Researcher: The target is the PhnB protein.

Target sequence: MAVNINTYLTFNGNCREAMTFYRDCLGGELHLQTIGESPMAQHMPEQIGNYILHGVLVKDGFQIMGTDLVDDEGLVRGNAVSMMLNCSTADEVRRYYEKLSIGGKATHPVVESFWGSLFGNLTDKFGNHWLLSYDRNDKE

Starting minibinder sequence: NPLHILTEKEVAELRALIQSLLDEGLAKAKTEAQRMDSRDRYGVMRVLLGHAKNGDFEAQKALYYMIEEKKEIIKNL

Folding the sequences together gives this model.
């Protein structure tokens, strides 16, 4: 048994929209379970029953997980945490950056170094922060 | 009692109320099924409070309904 770490994102009722957007940007297999599909459902109004209890996007050995189960303090978003995509090619950085930034903020546009390495950062339309990187020297 | 944007004080009062309903429900429960029901309802009410704090009026309405329903459940234990 090995310990691992996964990204687990909280949304304010729009987890289905957000996780679908990430699947559309990044690819992978998306699996969603609503609150209505769980034991919690027997006491829930229909609108809340459609909220996401647990979602997972699985791609090539990484996972992005999500939920609409906010704590009773509500959702508070900060700027301290970013998800980093270590891309295999310069083209992947440019494609993923373009897609993820739709409706959001291209905080630091993709910049190409003299050696052809790329880096950029953005905040997506759901308020989540991303760093995208391609290091040409990965194979050295 | 009308639906409105909750103040921090109101959120804290509702949080304390749903906690007290859990505590009383657990104290009066006679079966494990009743204890599980109390914990499940508490979990739901916490989520509804979080969404209500963020301005979700349907969640606020649902929370008030669940609070009254839980009071009746406890009364009949």
């Amino acid at each position: 048994m090995a310990v691992n770490i996964n990204t687990y994102l909280t949304f304010n009722g729009n987890c289905r929209e957000a996780m679908t957007f990430y699947r559309d940007c990044l690819g992978g297999e998306l699996h969603l379970q609503t609150i209505g599909e769980s034991p919690m459902a027997q006491h829930m109004p229909e609108q809340i029953g459609n909220y996401i209890l647990h979602g997972v996007l699985v791609k090539d050995g990484f996972q992005i997980m999500g939920t609409d189960l906010v704590d009773d303090e509500g959702l508070v978003r900060g700027n301290a945490v970013s998800m980093m995509l270590n891309c295999s090619t310069a083209d992947e950085v440019r494609r993923y950056y373009e897609k993820l930034s739709i409706g959001g903020k291209a905080t630091h546009p993709v910049v190409e170094s003299f050696w052809g390495s790329l880096f950029g950062n953005l905040t997506d339309k759901f308020g989540n922060h991303w760093l995208l990187s391609y290091d040409r020297n990965d194979k050295e | 009692n009308p639906l409105h944007i909750l103040t921090e004080k109101e959120v804290a009062e509702l949080r304390a109320l749903i906690q007290s309903l859990l505590d009383e429900g657990l104290a009066k429960a006679k079966t494990e099924a009743q204890r599980m029901d109390s914990r499940d309802r508490y979990g739901v009410m916490r989520v509804l409070l979080g969404h209500a704090k963020n301005g979700d009026f349907e969640a606020q309405k649902a929370l008030y309904y669940m609070i009254e329903e839980k009071k009746e459940i406890i009364k009949n234990l």

Modeller: The structures and effects on binding described here are all computed, so they are plausible estimates rather than measurements.

Researcher: What does L49T/N54H/M66N do to the starting binder?

Modeller: It is expected to reduce affinity, so the starting design remains our reference. There, Leu49 in binder helix 2 rests against target Asp72, while Asn54 contacts target Asn12 and Gly74 and hydrogen-bonds to the Leu75 backbone. Binder Met66, in helix 3, only grazes target His43. The mutant cannot be placed reliably, and no single substitution can be blamed.

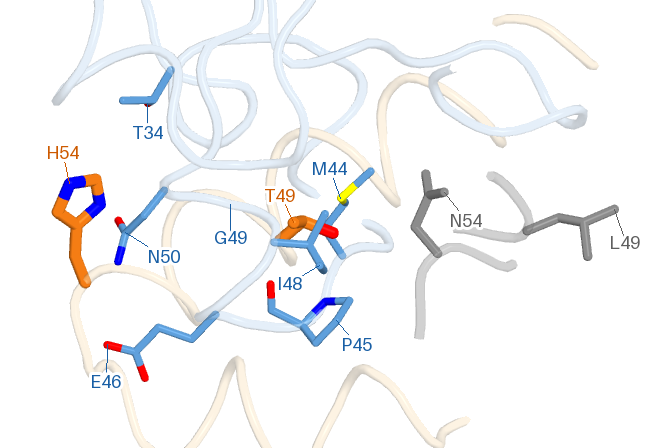
N54H and L49T overlaid on the reference pose, with old side chains gray, new ones orange and target residues, including Met44, Pro45 and Ile48, blue. Each close-up shows one of several predicted models, with close polar atoms joined by dashes; some don't hold up in repeat predictions, and the text doesn't count them.

Researcher: How about R15V/R46I?

Modeller: Predicted binding is reduced. Binder Arg15, in helix 1, forms salt bridges with target Asp72 and Glu73, and Arg46, in helix 2, with Asp71 and Asp72. The mutant's position is uncertain, but hydrocarbon side chains cannot pair with this acidic loop, which may explain the loss.

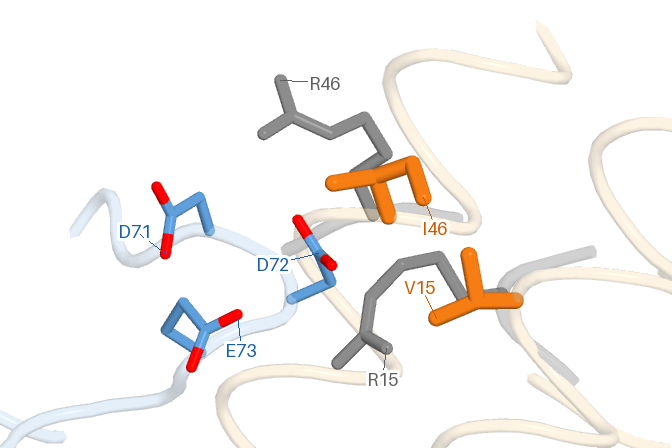
R46I and R15V beside target Asp71, Asp72 and Glu73.

Researcher: And R41E/E58D/M66G?

Modeller: That combination is computed to be unfavorable. In the reference, binder Arg41 in helix 2 lies against target His43, and Glu58 in helix 3 against target Gln47. No dependable arrangement emerges for the mutant. The charge reversal could matter, as could putting a flexible glycine in a helix.

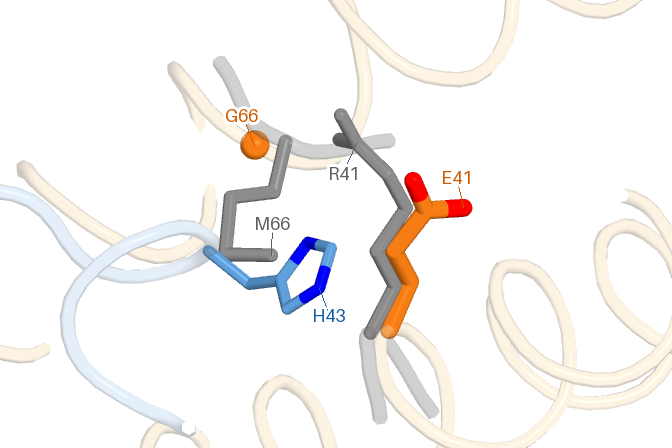
R41E and M66G with target His43.

Researcher: Does V11I make a difference?

Modeller: Predicted binding is essentially unchanged. Binder Val11, in helix 1, just brushes target Asp72, and isoleucine makes no lasting contact. The position seems too peripheral for an extra carbon to matter, and the reference keeps valine.

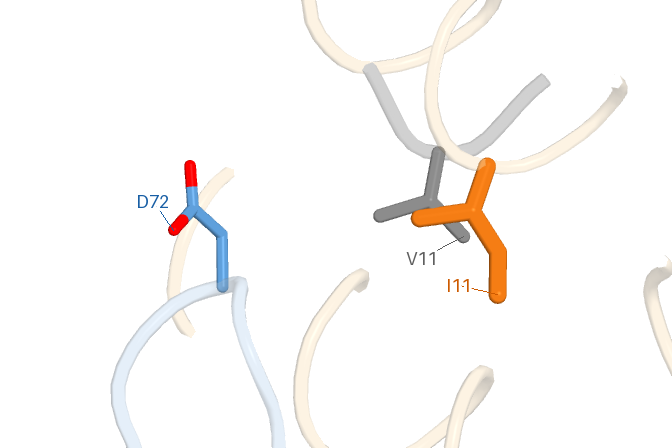
V11I near target Asp72.

Researcher: What about E58D alone?

Modeller: It is computed to be about neutral and is not kept. Aspartate retains the charge of the binder glutamate that meets target Gln47, with less reach, though its own contacts are unresolved. This suggests that the earlier loss with R41E/E58D/M66G involves the other substitutions.

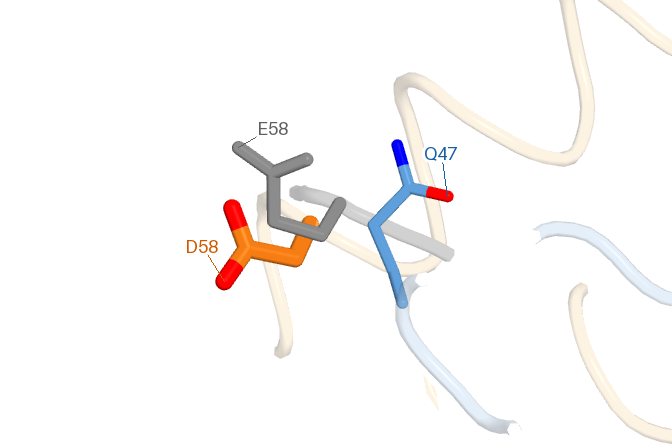
E58D with target Gln47.

Researcher: How does R15H/R46V/K53V fare?

Modeller: It is predicted to weaken binding. Besides both arginines facing the acidic loop, the binder gives up Lys53 in helix 2, which makes a salt bridge with target Glu73 and a hydrogen bond to its backbone. The new geometry is uncertain, but lost charge pairing is again a reasonable inference.

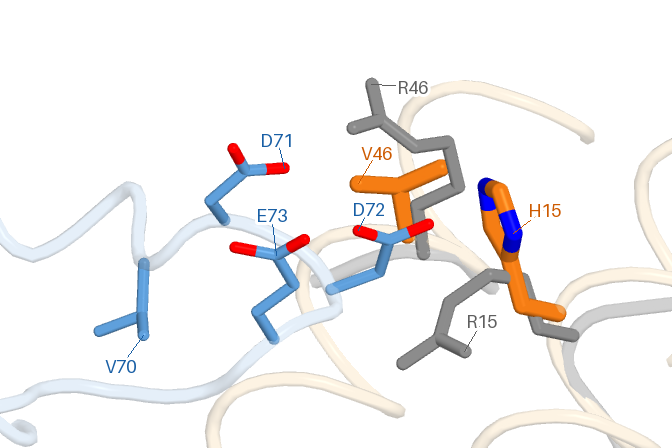
R46V and R15H alongside target Val70, Asp71, Asp72 and Glu73.

Researcher: What happens with V47Y/L49I?

Modeller: Affinity is expected to fall. In helix 2 of the reference, Val47 sits against target Leu69 and Leu49 against target Asp72. Tyrosine may be too bulky for the valine's place, but with no trustworthy placement and two changes at once, that is conjecture.

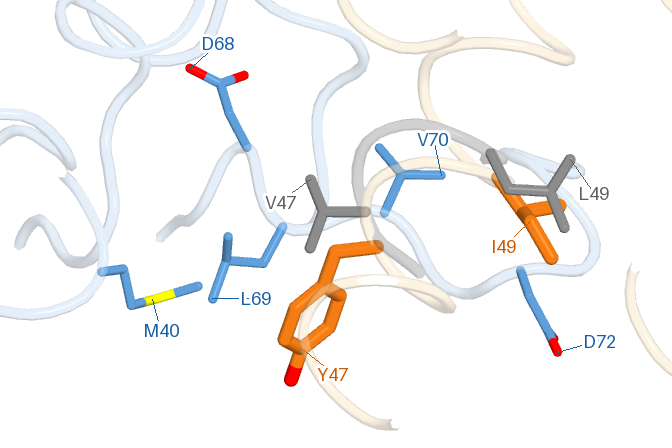
V47Y and L49I with target residues including Leu69 and Asp72.

Researcher: And R15E/V44L/L48M?

Modeller: This mutant is computed to be unfavorable. Binder Val44 and Leu48, in helix 2, originally make hydrophobic contact with target Met44 and Ile48, respectively. Their replacements remain hydrophobic, whereas binder Glu15 would bring negative charge toward target Asp72 and Glu73. Repulsion is plausible, although the mutant's contacts cannot be established.

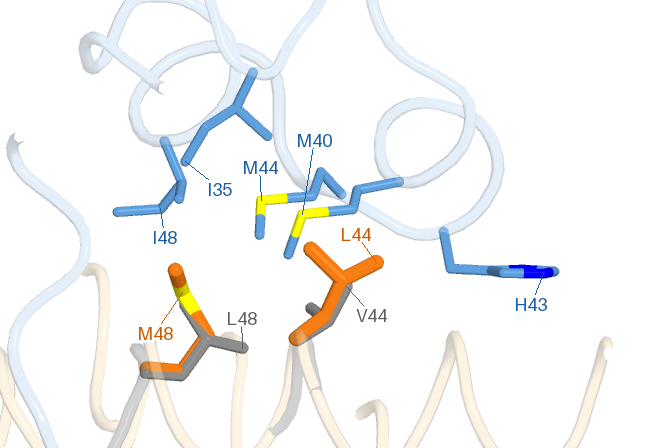
V44L and L48M superimposed on the reference pose, near target Met40, Met44 and Ile48.

Researcher: What does A59L do?

Modeller: It leaves predicted affinity about where it was. Binder Ala59, in helix 3, scarcely reaches target Ile48. Leucine gains contact with target Tyr51, but binder Leu48 loses its contact with target Ile48. The changes may cancel, and the substitution is not carried forward.

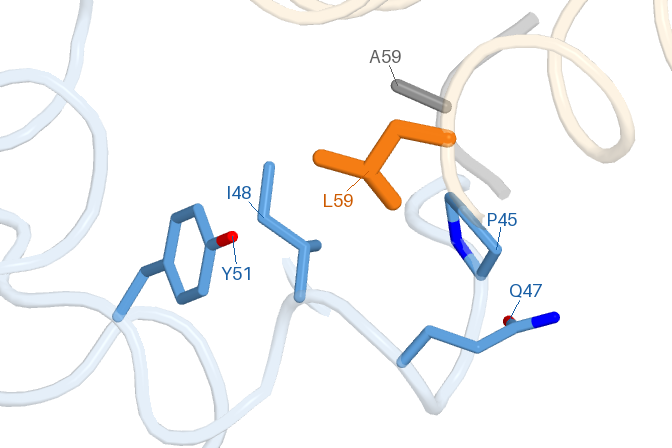
A59L among target Pro45, Gln47, Ile48 and Tyr51.

Researcher: What about G50E/H51Y/M66Y?

Modeller: Predicted binding is reduced. Binder Gly50, in helix 2, skims target Val70, Asp71, Asp72 and Gly74. Its neighbor His51 contacts target Asn12, Tyr51 and Val70 and hydrogen-bonds to the Asp68 backbone. The mutant has no well-defined binding position. A glutamate facing the acidic loop could be costly, but so could either tyrosine.

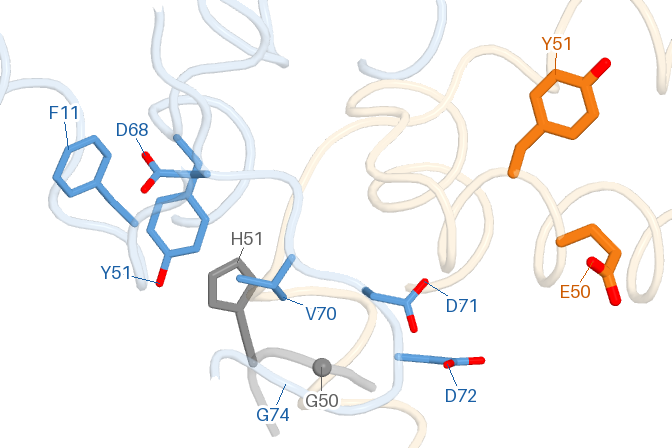
H51Y and G50E overlaid on the reference pose, with target residues including Tyr51, Asp68 and Asp72.

Researcher: How does R35K/V47T/K61E compare?

Modeller: It is expected to reduce affinity. Binder Arg35 in helix 2 and Lys61 in helix 3 have no persistent target partners, while Val47 meets target Leu69. Threonine is similar in size to valine but polar, so it may suit that leucine less well. The mutant's placement is unreliable, and the other substitutions could contribute.

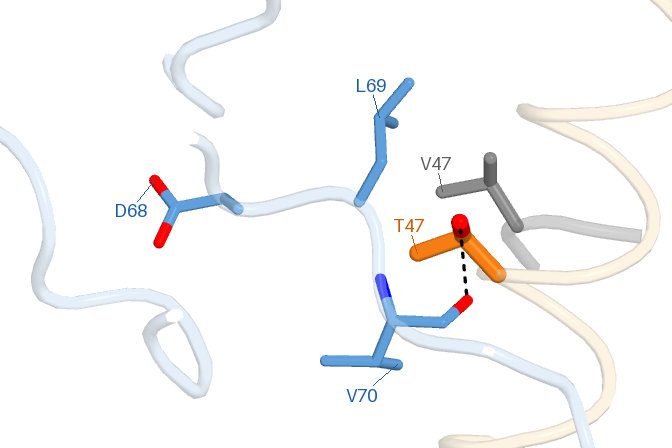
V47T beside target Asp68, Leu69 and Val70.

Researcher: And H51F/N54K?

Modeller: Little change in binding is predicted, so the reference stands. Binder Phe51 lies against target Ile48 and Tyr51, giving up the histidine's bond to the Asp68 backbone. Binder Lys54 hydrogen-bonds to target Asn12, where asparagine bonded to Leu75. The binder also shifts: its Arg46 gains contact with target Asp71, its Lys53 switches backbone partners from Glu73 to Asp72, and its Arg15 loses the bond to the Asp72 backbone. Gains and losses appear to balance.

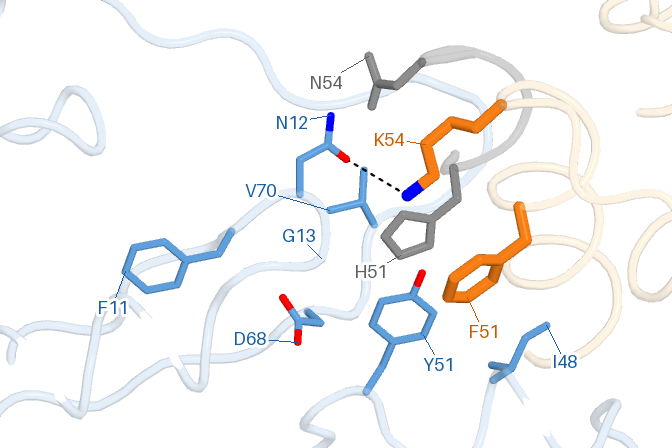
H51F and N54K with target residues including Asn12, Ile48 and Tyr51.

Researcher: What is the effect of L48F?

Modeller: It is computed to be roughly neutral and is not adopted. Binder Leu48 contacts target Ile48, and phenylalanine would keep that spot hydrophobic. Where the ring sits is too uncertain to say more.

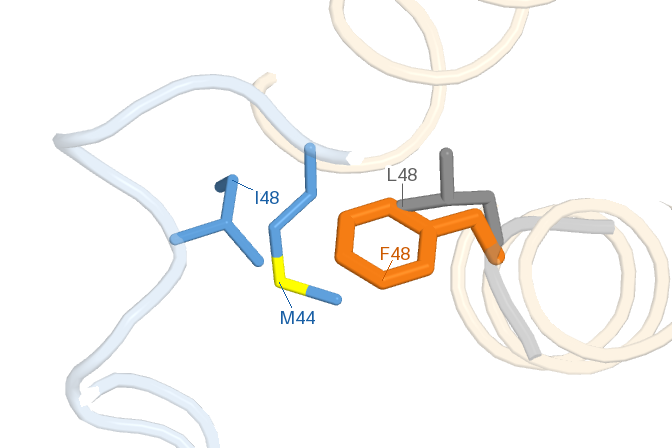
L48F near target Met44 and Ile48.

Researcher: How about L22G/H51F?

Modeller: The pair is predicted to weaken binding. Binder Leu22, in helix 1, has no stable contact with the target, and the mutant's interface is unresolved. Since H51F is tolerated alongside N54K, glycine may be destabilizing the binder's own fold. Alternatively, Phe51 may need Lys54 to compensate for the lost histidine contacts.

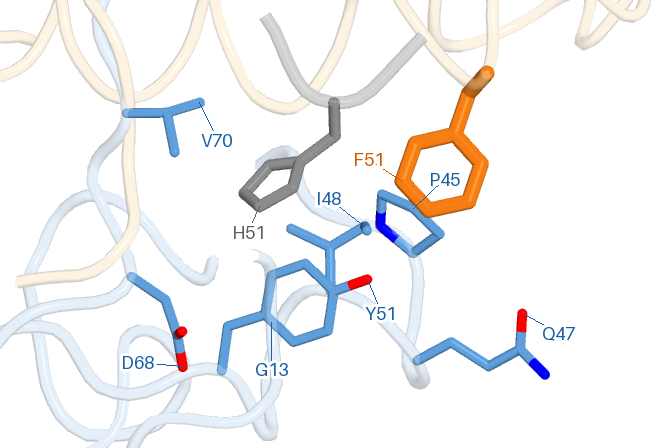
H51F superimposed on the reference pose, near target Ile48, Tyr51 and Asp68.

Researcher: What does G50I do?

Modeller: It is expected to enhance affinity greatly, and this mutant becomes the reference. Where glycine only skimmed the loop, binder Ile50 presses against target Val70, Asp71 and Asp72. The binder shifts, and more of helix 2 engages: its Asp40 contacts target Leu53 and hydrogen-bonds to His54, and its Arg41 meets target Met40. In exchange, binder Arg15 and His51 lose their bonds to the target backbone, and His51 leaves target Asn12.

Even an acidic loop offers backbone and carbon atoms for a nonpolar side chain to cover. The gain probably reflects both that added contact and the repositioned helix.

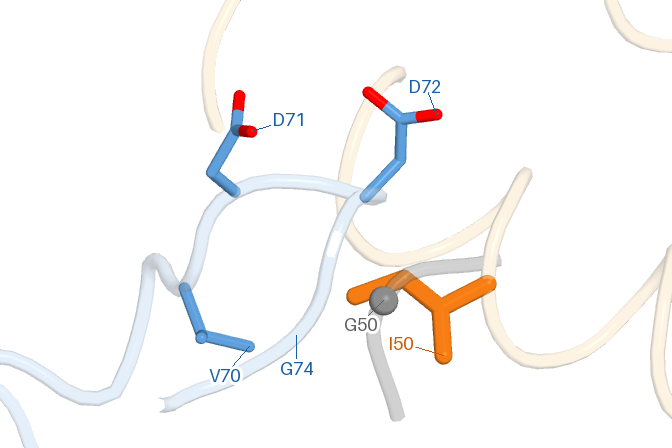
G50I with target Val70, Asp71, Asp72 and Gly74.

Researcher: On that reference, what about L17E/M66L?

Modeller: Predicted binding is improved, and both substitutions are carried forward. Binder position 17, in helix 1, has no regular target partner before or after. Binder Met66 by now rests on target Met40, and leucine preserves that hydrophobic contact, while neighboring Tyr65 gains contact with target Gln42. Leucine may seat helix 3 better, but its effect cannot be separated from that of Glu17.

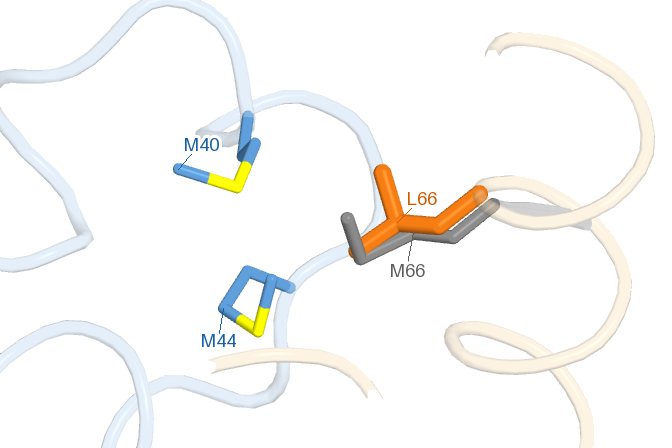
M66L beside target Met40 and Met44.

Researcher: And M36Q/R39F/Y42R?

Modeller: These are computed to be favorable together, giving a new reference. None of the original residues, all in binder helix 2, holds a target contact, and among their replacements Gln36 merely brushes target His54. Binder Arg15 regains its hydrogen bond to the target Asp72 backbone but loses the salt bridge to that residue, and binder Ile50 eases away from it too. These contacts do not explain the gain.

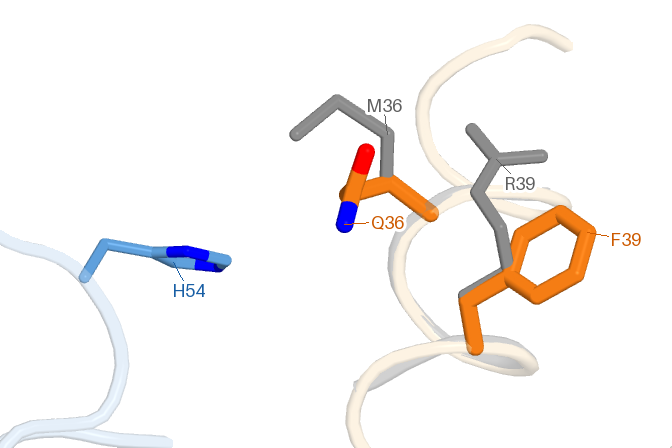
M36Q and R39F with target His54.

Researcher: How does R15T/I50V/E58D fare?

Modeller: It is predicted to weaken binding, so the reference is retained. Binder Thr15 only grazes target Asp72, losing the arginine's close contact and backbone hydrogen bond. Binder Ile50 at this stage lightly touches target Val70, Asp71, Asp72 and Gly74, whereas valine reaches only Asp72. Binder Asp58 keeps the glutamate's contact with target Pro45. As E58D is about neutral in the starting design, shortening residue 15, residue 50 or both is the likelier cause.

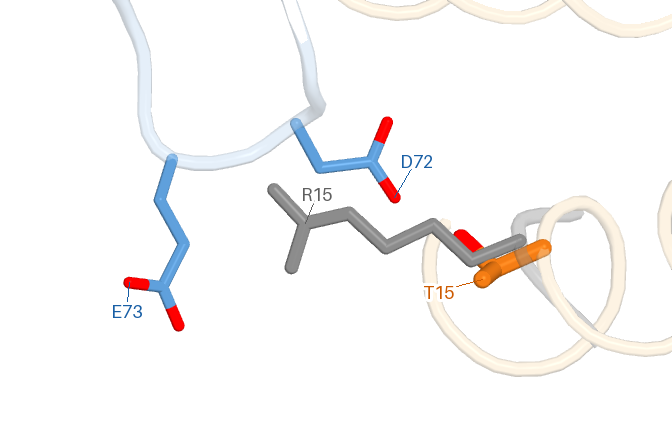
R15T near target Asp72 and Glu73.

Researcher: Which design is best overall?

Modeller: It is the one carrying L17E/M36Q/R39F/Y42R/G50I/M66L. Its predicted binding is far better than that of the starting design, and its interface is modelled with confidence.

Final sequence: NPLHILTEKEVAELRAEIQSLLDEGLAKAKTEAQRQDSFDRRGVMRVLLIHAKNGDFEAQKALYYLIEEKKEIIKNL

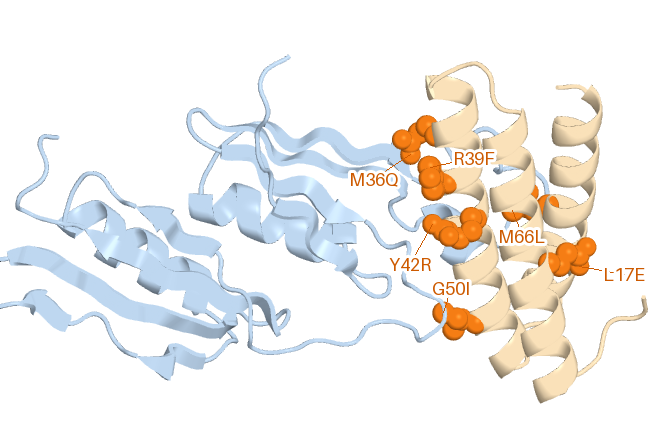
The whole final complex, with the target pale blue, the binder pale orange and side chains that differ from the start as orange spheres.

Researcher: What does this target want from a binder?

Modeller: The predictions favor a helix with a hydrophobic face and polar partners around it. Binder Val44 covers target Ile35 and Met40, Val47 meets target Tyr51 and Leu69, and Leu48 meets target Met44 and Ile48. Binder His51 lies against target Ile48 and Tyr51 and hydrogen-bonds to the tyrosine. The clearest single preference is isoleucine over glycine at binder position 50, although its direct contacts end up light.

At the target's acidic loop, long, positively charged side chains appear favored: binder Arg46 pairs with Asp71 and Asp72, and binder Arg15 bonds to the Asp72 backbone. Elsewhere, binder Asp40 supplies a hydrogen-bond partner for target His54. Helix 3 adds Glu58 on target Pro45, Tyr65 on target Gln42 and His43, and a hydrophobic Leu66 on target Met40.

The predictions argue against short or acidic replacements for the binder's loop-facing arginines, glutamate at position 50, tyrosine or threonine at 47, and new glycines within helices. Those cautions all come from combined substitutions, so each is tentative. Extra bulk alone at binder positions 11, 48 or 59 brings no predicted benefit in the starting design.